The target was a BC1872 family protein from Paenibacillus.

Target sequence: MNRDEVIAKWNSMKPPERDIWVATAVMGYKADRIRPGMIINSKGYSTSPAMYSTDIGAAWEVSQKYPIMKLTRTKIFEISPAEYICTFWNDADSGPIEVPATTAQEAVCLAALIAVLTQGEGIEHEQ

Starting minibinder: SLMRILQLMIQIQKNKDDLLATKIFKVAAEIRLNGGKNLSGADKEELRGKIKRYKARIVRLKARIAALKKELAEEEAKQ

Predicted complex (target, then binder):
């Protein structure tokens, strides 16, 4: 998938769907094929995914997968509503993944999804 | 305008952050290349390729930052 496709899919989702997507695509959990909306945790139990997209503590766990990150909050009331920007560097060879969102946890989660899901993109070598 | 100045300041900082991250990855690759006793010839060649690309990226980022700083100075002079 390319960046625009990831963002479009993310925007079509509600928080539970986003959390399953992060759990499976980023964190490596398997979806429970029997219980929709559940994942198989590290102990082998079927459970709800962490609330990655709505809880900053859960999103912090996602951020730990990246060796270099930056999270910026901007509140300029006359210019724009509050905005968070998450930037990940997973390998400077491909450059940073930078994502704006209205909350920090959303910015982190979407940046992680983009970083993982765009690795196979055939035009990533162009400058 | 003051908005143009603000945008240029933001862009300069974003490129400085990328420059620092690229330098960190370059140094990390150099440490592995020079200190890795169990690296295959293929592993060493991959690291050399990454270091070459990091060097090129550092040059490009430095040039981009310089160009943005010149543009900022020109915009500030219009005030």

All structures and binding effects described here were computed by a structure prediction model, and none was measured at the bench.

## Candidate 1: D17N

With D17N, in the binder's first helix, the candidate scored below the starting design, which remained the baseline. Asp17 had rested against target Lys70 and Trp89 and formed a salt bridge with the lysine. With asparagine, the model could not place the binder reliably. Since the two side chains are nearly the same size, the lost negative charge was the likely cause.

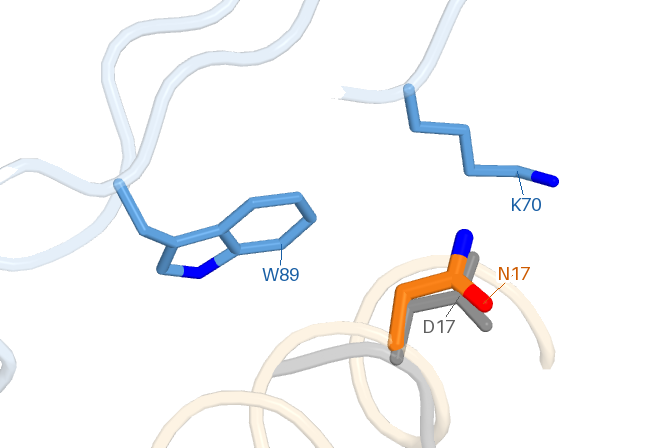
D17N beside target Lys70 and Trp89, with the old side chain in gray, the new one in orange and target residues in blue. In every panel, a dashed line is a polar contact in that particular model; the description keeps to bonds found in a majority of the models.

## Candidate 2: L6I

Predicted binding was essentially unchanged by L6I, near the start of the first helix. Leu6 had only grazed target Ile79, whereas isoleucine, which branches closer to the backbone, settled against it. The closer hydrophobic contact brought no evident benefit, and the baseline kept leucine.

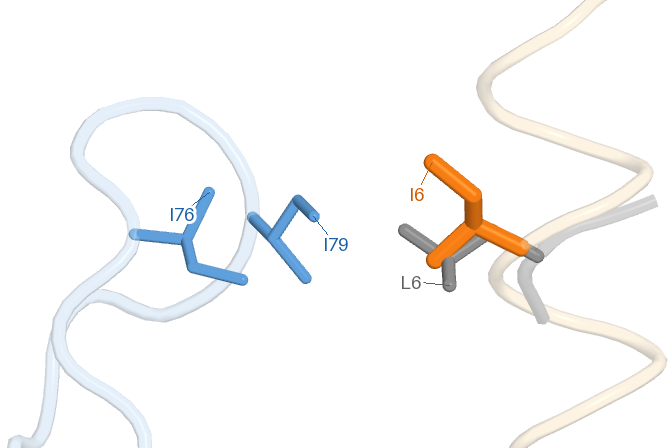
L6I with target Ile76 and Ile79.

## Candidate 3: I24L

The first-helix substitution I24L improved predicted binding and became part of the baseline. Both side chains lay against target Ile68, while elsewhere binder Tyr54 lost its contact with target Asp93. These contacts did not explain the gain. Leucine may have fitted Ile68 more comfortably, or its greater preference for helices may have helped.

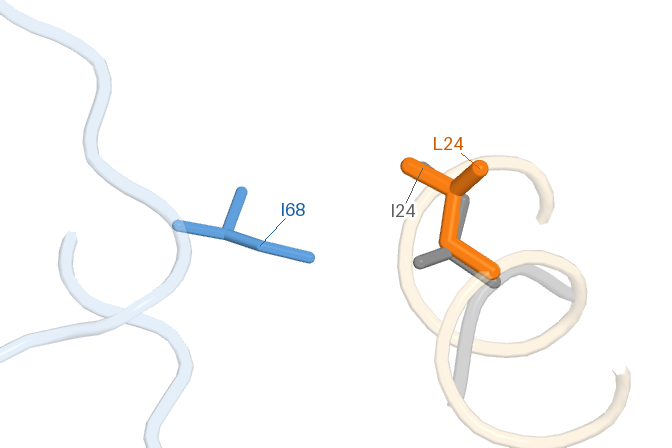
I24L next to target Ile68.

## Candidate 4: L24A

The L24A candidate was predicted to bind far worse than the new baseline. Where Leu24 had packed against target Ile68, alanine's methyl group hardly reached it. This suggested that the position needed enough hydrophobic bulk to cover Ile68, which both leucine and isoleucine had supplied. Leu24 stayed.

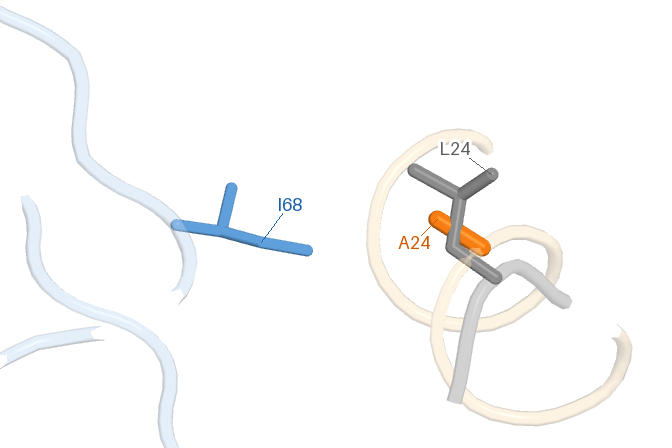
L24A next to target Ile68.

## Candidate 5: F25W

F25W, in the first helix, scored about level with the baseline and was not kept. Phe25 had nestled among target Pro67, Ile68, Trp89, Asn90, Asp91 and Ala92. Tryptophan retained all but Ala92 and added hydrogen bonds to the backbone of Trp89 and Asn90. Binder Thr22 and Tyr54 also stopped packing against target Ala92, although Tyr54 gained a hydrogen bond to its backbone. The site apparently accepted a larger aromatic ring, with gains and losses roughly cancelling.

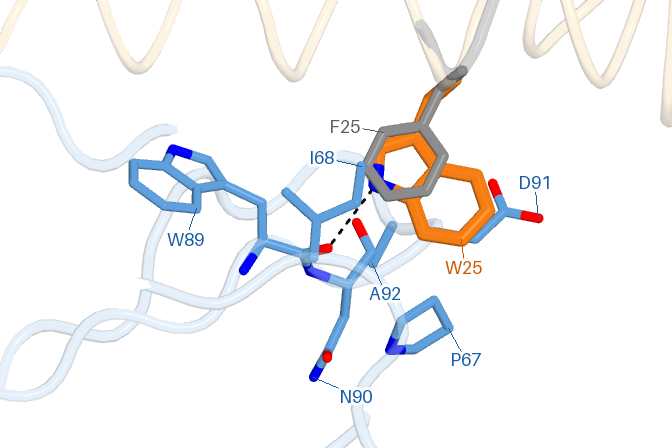
F25W among target Pro67, Ile68, Trp89, Asn90, Asp91 and Ala92.

## Candidate 6: R57M

In the second helix, R57M made little difference to predicted binding. Arg57 had donated a hydrogen bond to the backbone of target Ala92, and methionine simply leaned on that residue. Meanwhile binder Tyr54 gained packing and a hydrogen bond with target Asp93, perhaps compensating. The baseline retained arginine.

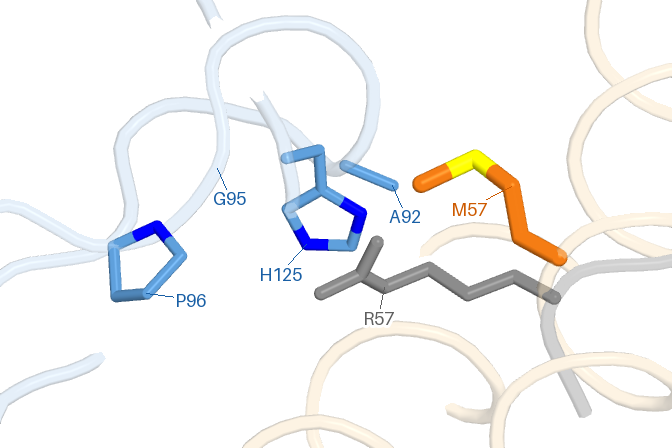
R57M with target Ala92, Gly95, Pro96 and His125.

## Candidate 7: D18M

By the model, D18M made the candidate far less likely to bind, and it was dropped. Asp18, in the first helix, had hydrogen-bonded to target Trp89 and sat against target Pro96. The methionine version gave no dependable arrangement of the complex, so its contacts could not be read. A short carboxylate is well suited to accepting a hydrogen bond from tryptophan, a job that a longer, nonpolar side chain probably could not take over.

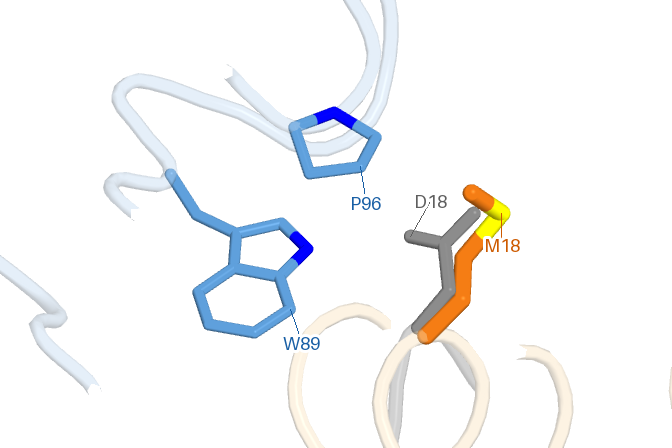
D18M beside target Trp89 and Pro96.

## Candidate 8: E30Q

E30Q scored above the baseline and was carried forward. Neither glutamate nor glutamine at this first-helix position made a persistent contact with the target, so the interface offered no direct explanation. Removing a negative charge might have suited a target site rich in acidic residues, but that remained conjecture.

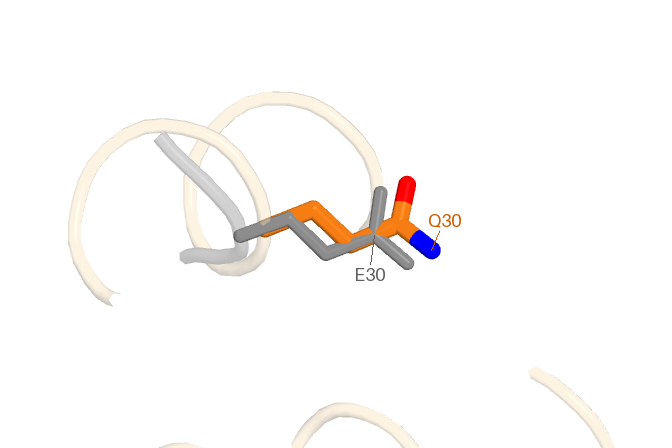
E30Q, with no target residue near enough to be drawn.

## Candidate 9: R57K

The candidate carrying R57K was predicted to bind better and became the baseline, which now held I24L, E30Q and R57K. In the preceding baseline, Arg57 had merely rested on target Ala92, whereas lysine hydrogen-bonded to that residue's backbone. The shorter side chain may have presented its charged tip to this loop more comfortably. The bond alone was an incomplete explanation, since arginine had made one earlier and methionine had given it up at no apparent cost.

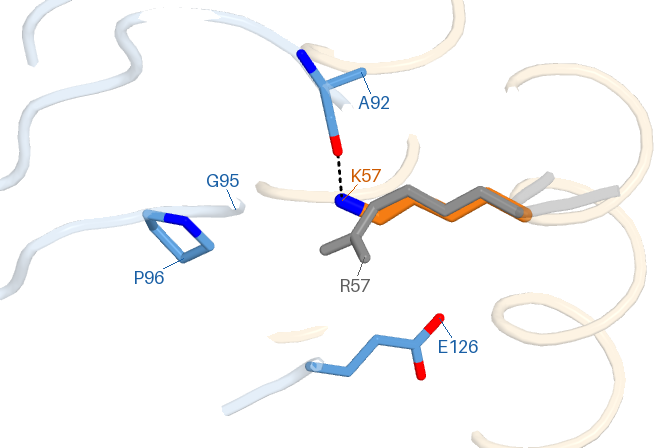
R57K with target Ala92, Gly95, Pro96 and Glu126.

## Candidate 10: D17N

Made on the updated baseline, D17N again reduced predicted binding. This time the complex could be interpreted: Asn17 still lay against target Lys70 and Trp89, but the salt bridge to Lys70 was gone. With the packing preserved, the result pointed more directly to charge pairing as aspartate's advantage. Asp17 was retained.

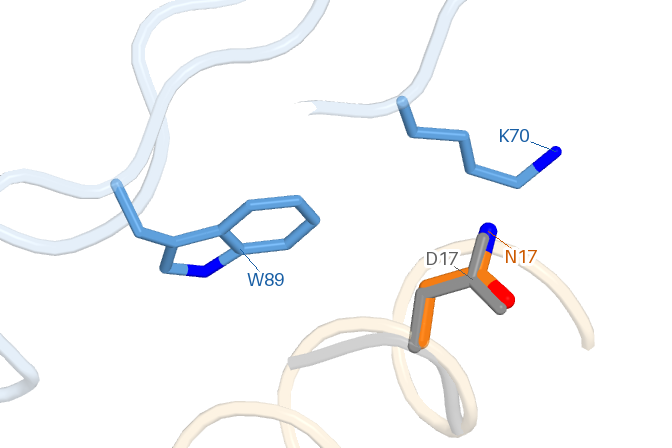
D17N beside target Lys70 and Trp89.

## Candidate 11: F25Y

F25Y scored below the baseline and was set aside. Tyrosine kept most of phenylalanine's neighbours and hydrogen-bonded to the backbone of target Trp89 and Asn90, but lost target Pro67. Along the first helix, binder Leu6, Ile10 and Lys14 lost packing against target Glu78, Ile79 and Glu98, respectively, while binder Ala21 and Tyr54 picked up target Ile68 and Asp93. Tryptophan had made similar hydrogen bonds while keeping Pro67, so accommodating the hydroxyl may have drawn the ring out of its preferred seat.

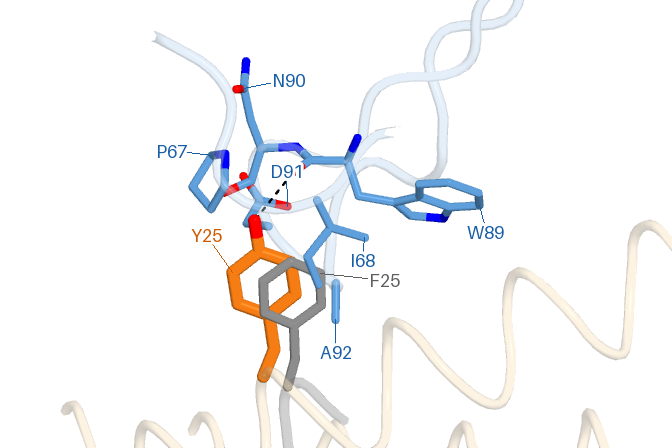
F25Y among target Pro67, Ile68, Trp89, Asn90, Asp91 and Ala92.

## Candidate 12: Y54E

Predicted binding fell with Y54E, in the second helix, so tyrosine stayed. Both side chains touched target Ala92. Elsewhere, binder Ala21 and Lys57 gained packing against target Ile68 and Ala92, while binder Leu6 and Ile10 parted from target Glu78 and Ile79. The glutamate brought a negative charge close to target Asp91 and Asp93, making repulsion a plausible reason for the decline.

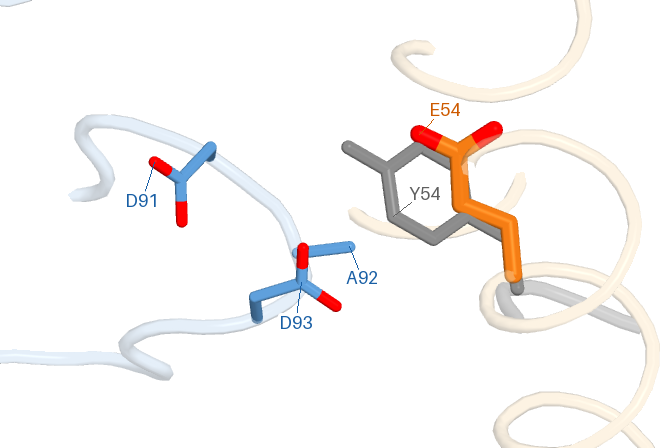
Y54E beside target Asp91, Ala92 and Asp93.

## Candidate 13: D18L

D18L greatly reduced predicted binding and was discarded. Leucine only brushed target Trp89, with neither aspartate's hydrogen bond to it nor the contact with target Pro96. Binder Leu6, Ile10 and Lys14 also lost packing, and new contacts between binder Tyr54 and target Asp93 did not make up the difference. Together with D18M, this argued that position 18 needed a polar partner for Trp89.

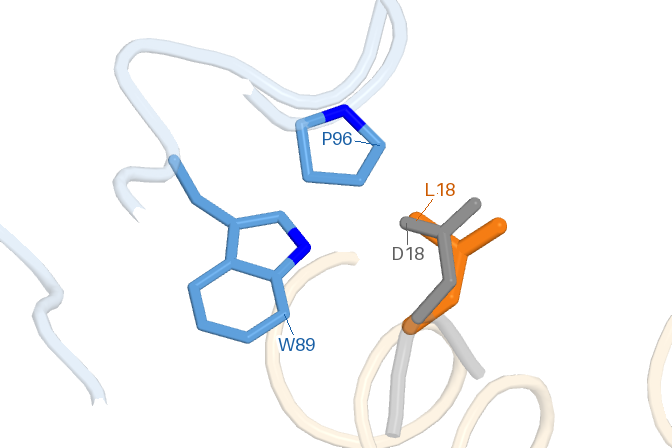
D18L beside target Trp89 and Pro96.

## Candidate 14: F25M

With F25M, the candidate scored far below the baseline. Methionine still reached target Ile68, Trp89 and Ala92, but gave up Pro67, Asn90 and Asp91. Binder Leu24 also came away from target Ile68, and binder Leu6 from target Ile79, although binder Arg53 gained packing against target Asp93. A slim, flexible chain apparently could not fill this site as a flat ring did, and Phe25 remained.

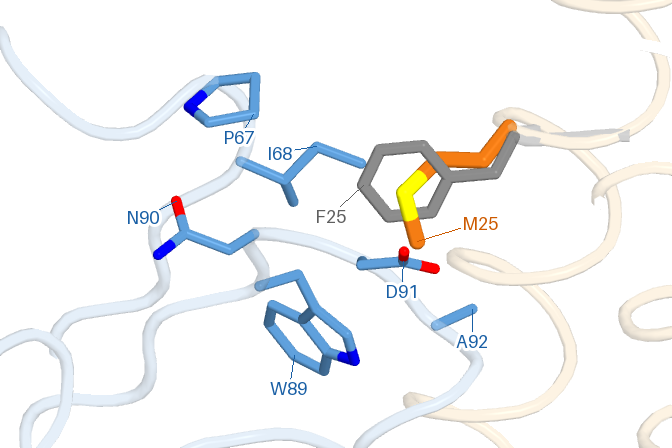
F25M among target Pro67, Ile68, Trp89, Asn90, Asp91 and Ala92.

## Candidate 15: A21M

The model rated A21M, in the first helix, much less likely to bind. Ala21 had sat against target Trp89, and methionine extended to target Ile68 as well. However, binder Leu24 lost Ile68 and binder Phe25 lost target Pro67. The larger side chain probably crowded its neighbours off their partners, whereas alanine let the helix lie close. The baseline kept Ala21.

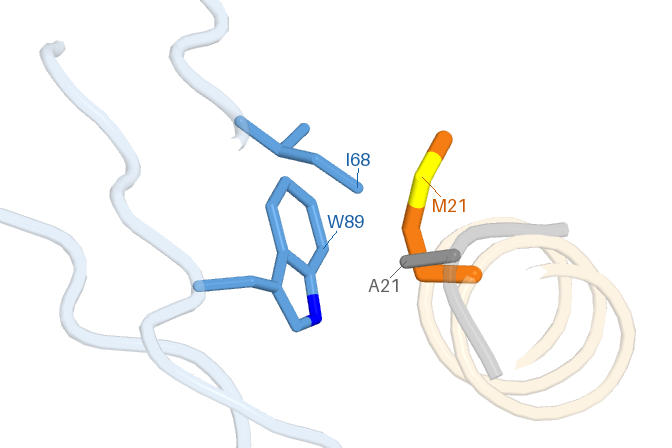
A21M with target Ile68 and Trp89.

## Candidate 16: L61F

The second-helix substitution L61F gave a candidate predicted to bind worse, and it was not adopted. Neither side chain engaged the target consistently. Binder Tyr54 and Lys57 gained hydrogen bonds to target Asp93, the latter to its backbone, while binder Leu6 and Ile10 lost target Glu78 and Ile79. The cause was unclear, though a bulkier ring might have disturbed how the binder's helices fitted together.

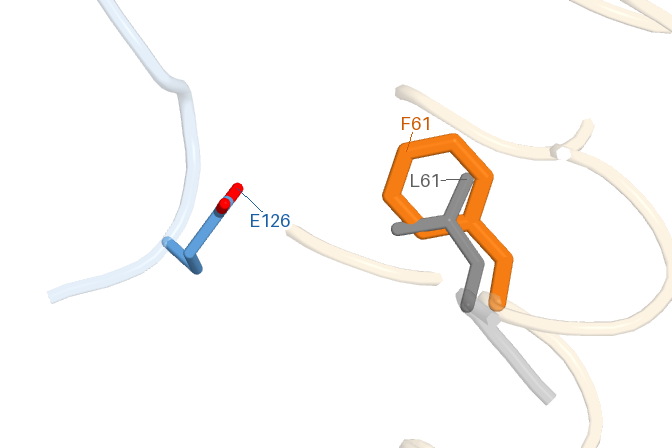
L61F with target Glu126.

## Candidate 17: K14R

K14R, in the first helix, left predicted binding about where it was, and lysine stayed. Arginine reproduced both the packing and the salt bridge that Lys14 had made with target Glu98, suggesting that either positive side chain would serve. Binder Tyr54 gained contact with target Asp93. Binder Leu6 and Ile10 again lost target Glu78 and Ile79, here without a penalty, which cautioned against blaming earlier declines on those losses alone.

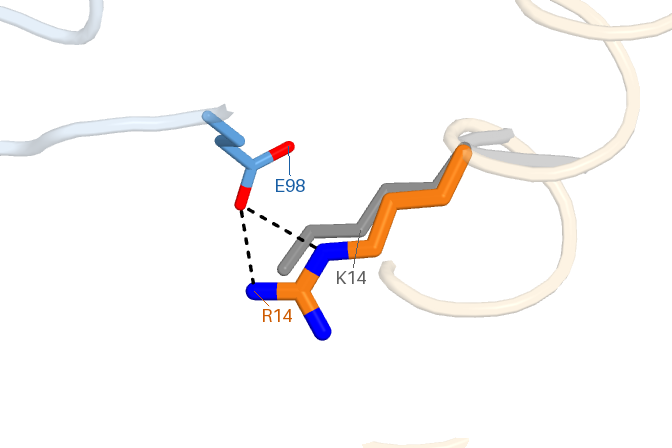
K14R next to target Glu98.

## Candidate 18: K14M

The K14M candidate scored below the baseline and was not kept. Methionine scarcely touched target Glu98 and could not replace lysine's salt bridge. Because it resembles lysine in length, and arginine had been tolerated, the missing positive charge was the most likely explanation.

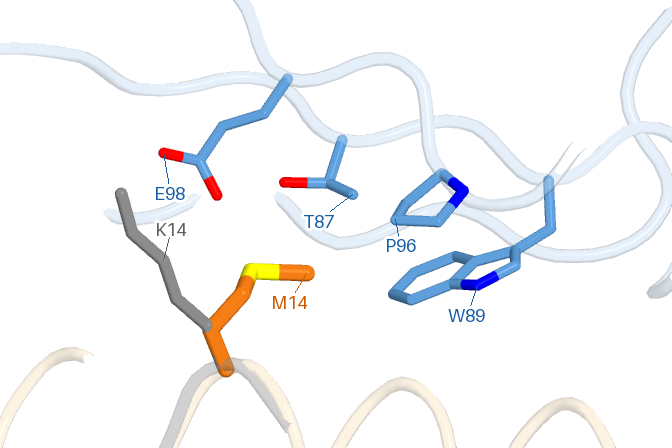
K14M with target Thr87, Trp89, Pro96 and Glu98.

## The final design

The best design overall was candidate 9, which combined I24L, E30Q and R57K. It scored far above the starting design, and its interface was predicted with confidence.

Final sequence: SLMRILQLMIQIQKNKDDLLATKLFKVAAQIRLNGGKNLSGADKEELRGKIKRYKAKIVRLKARIAALKKELAEEEAKQ

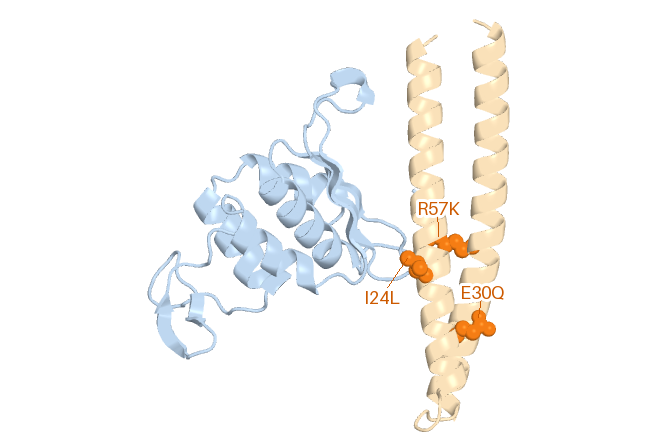
The whole final complex, with the target in pale blue, the binder in pale orange and the side chains that differ from the start as orange spheres.

## What the target wanted from a binder

The predictions favored a first helix carrying a closely fitted hydrophobic patch over target Ile68 and Trp89. On the binder, that meant a small alanine at 21, leucine in preference to isoleucine at 24, and an aromatic ring at 25 that also reached target Pro67. Phenylalanine and tryptophan served about equally there, and tyrosine less well.

Beside this patch, the model favored specific polar partners: binder Asp18 to hydrogen-bond with target Trp89, binder Asp17 to pair with target Lys70, and lysine or arginine at binder position 14 to pair with target Glu98. Binder Met3, Leu6 and Ile10 covered target Glu78 and Ile79 in the final design, though their importance was not established.

The second helix met the target's acidic loop, with binder Arg53 forming a salt bridge to target Asp93 and binder Tyr54 and Lys57 engaging target Ala92. Lysine was the preferred residue of those tried at 57. Away from the interface, glutamine was favored over glutamate at binder position 30, for reasons the contacts did not reveal.

The largest predicted losses came from nonpolar replacements for binder Asp18, added bulk at 21, truncation at 24 and removal of the ring at 25. The predictions also argued against neutralizing positions 14 or 17, placing an acid at 54, or putting phenylalanine at 61. Extra contacts did not by themselves improve predicted binding, particularly when neighbouring residues lost theirs.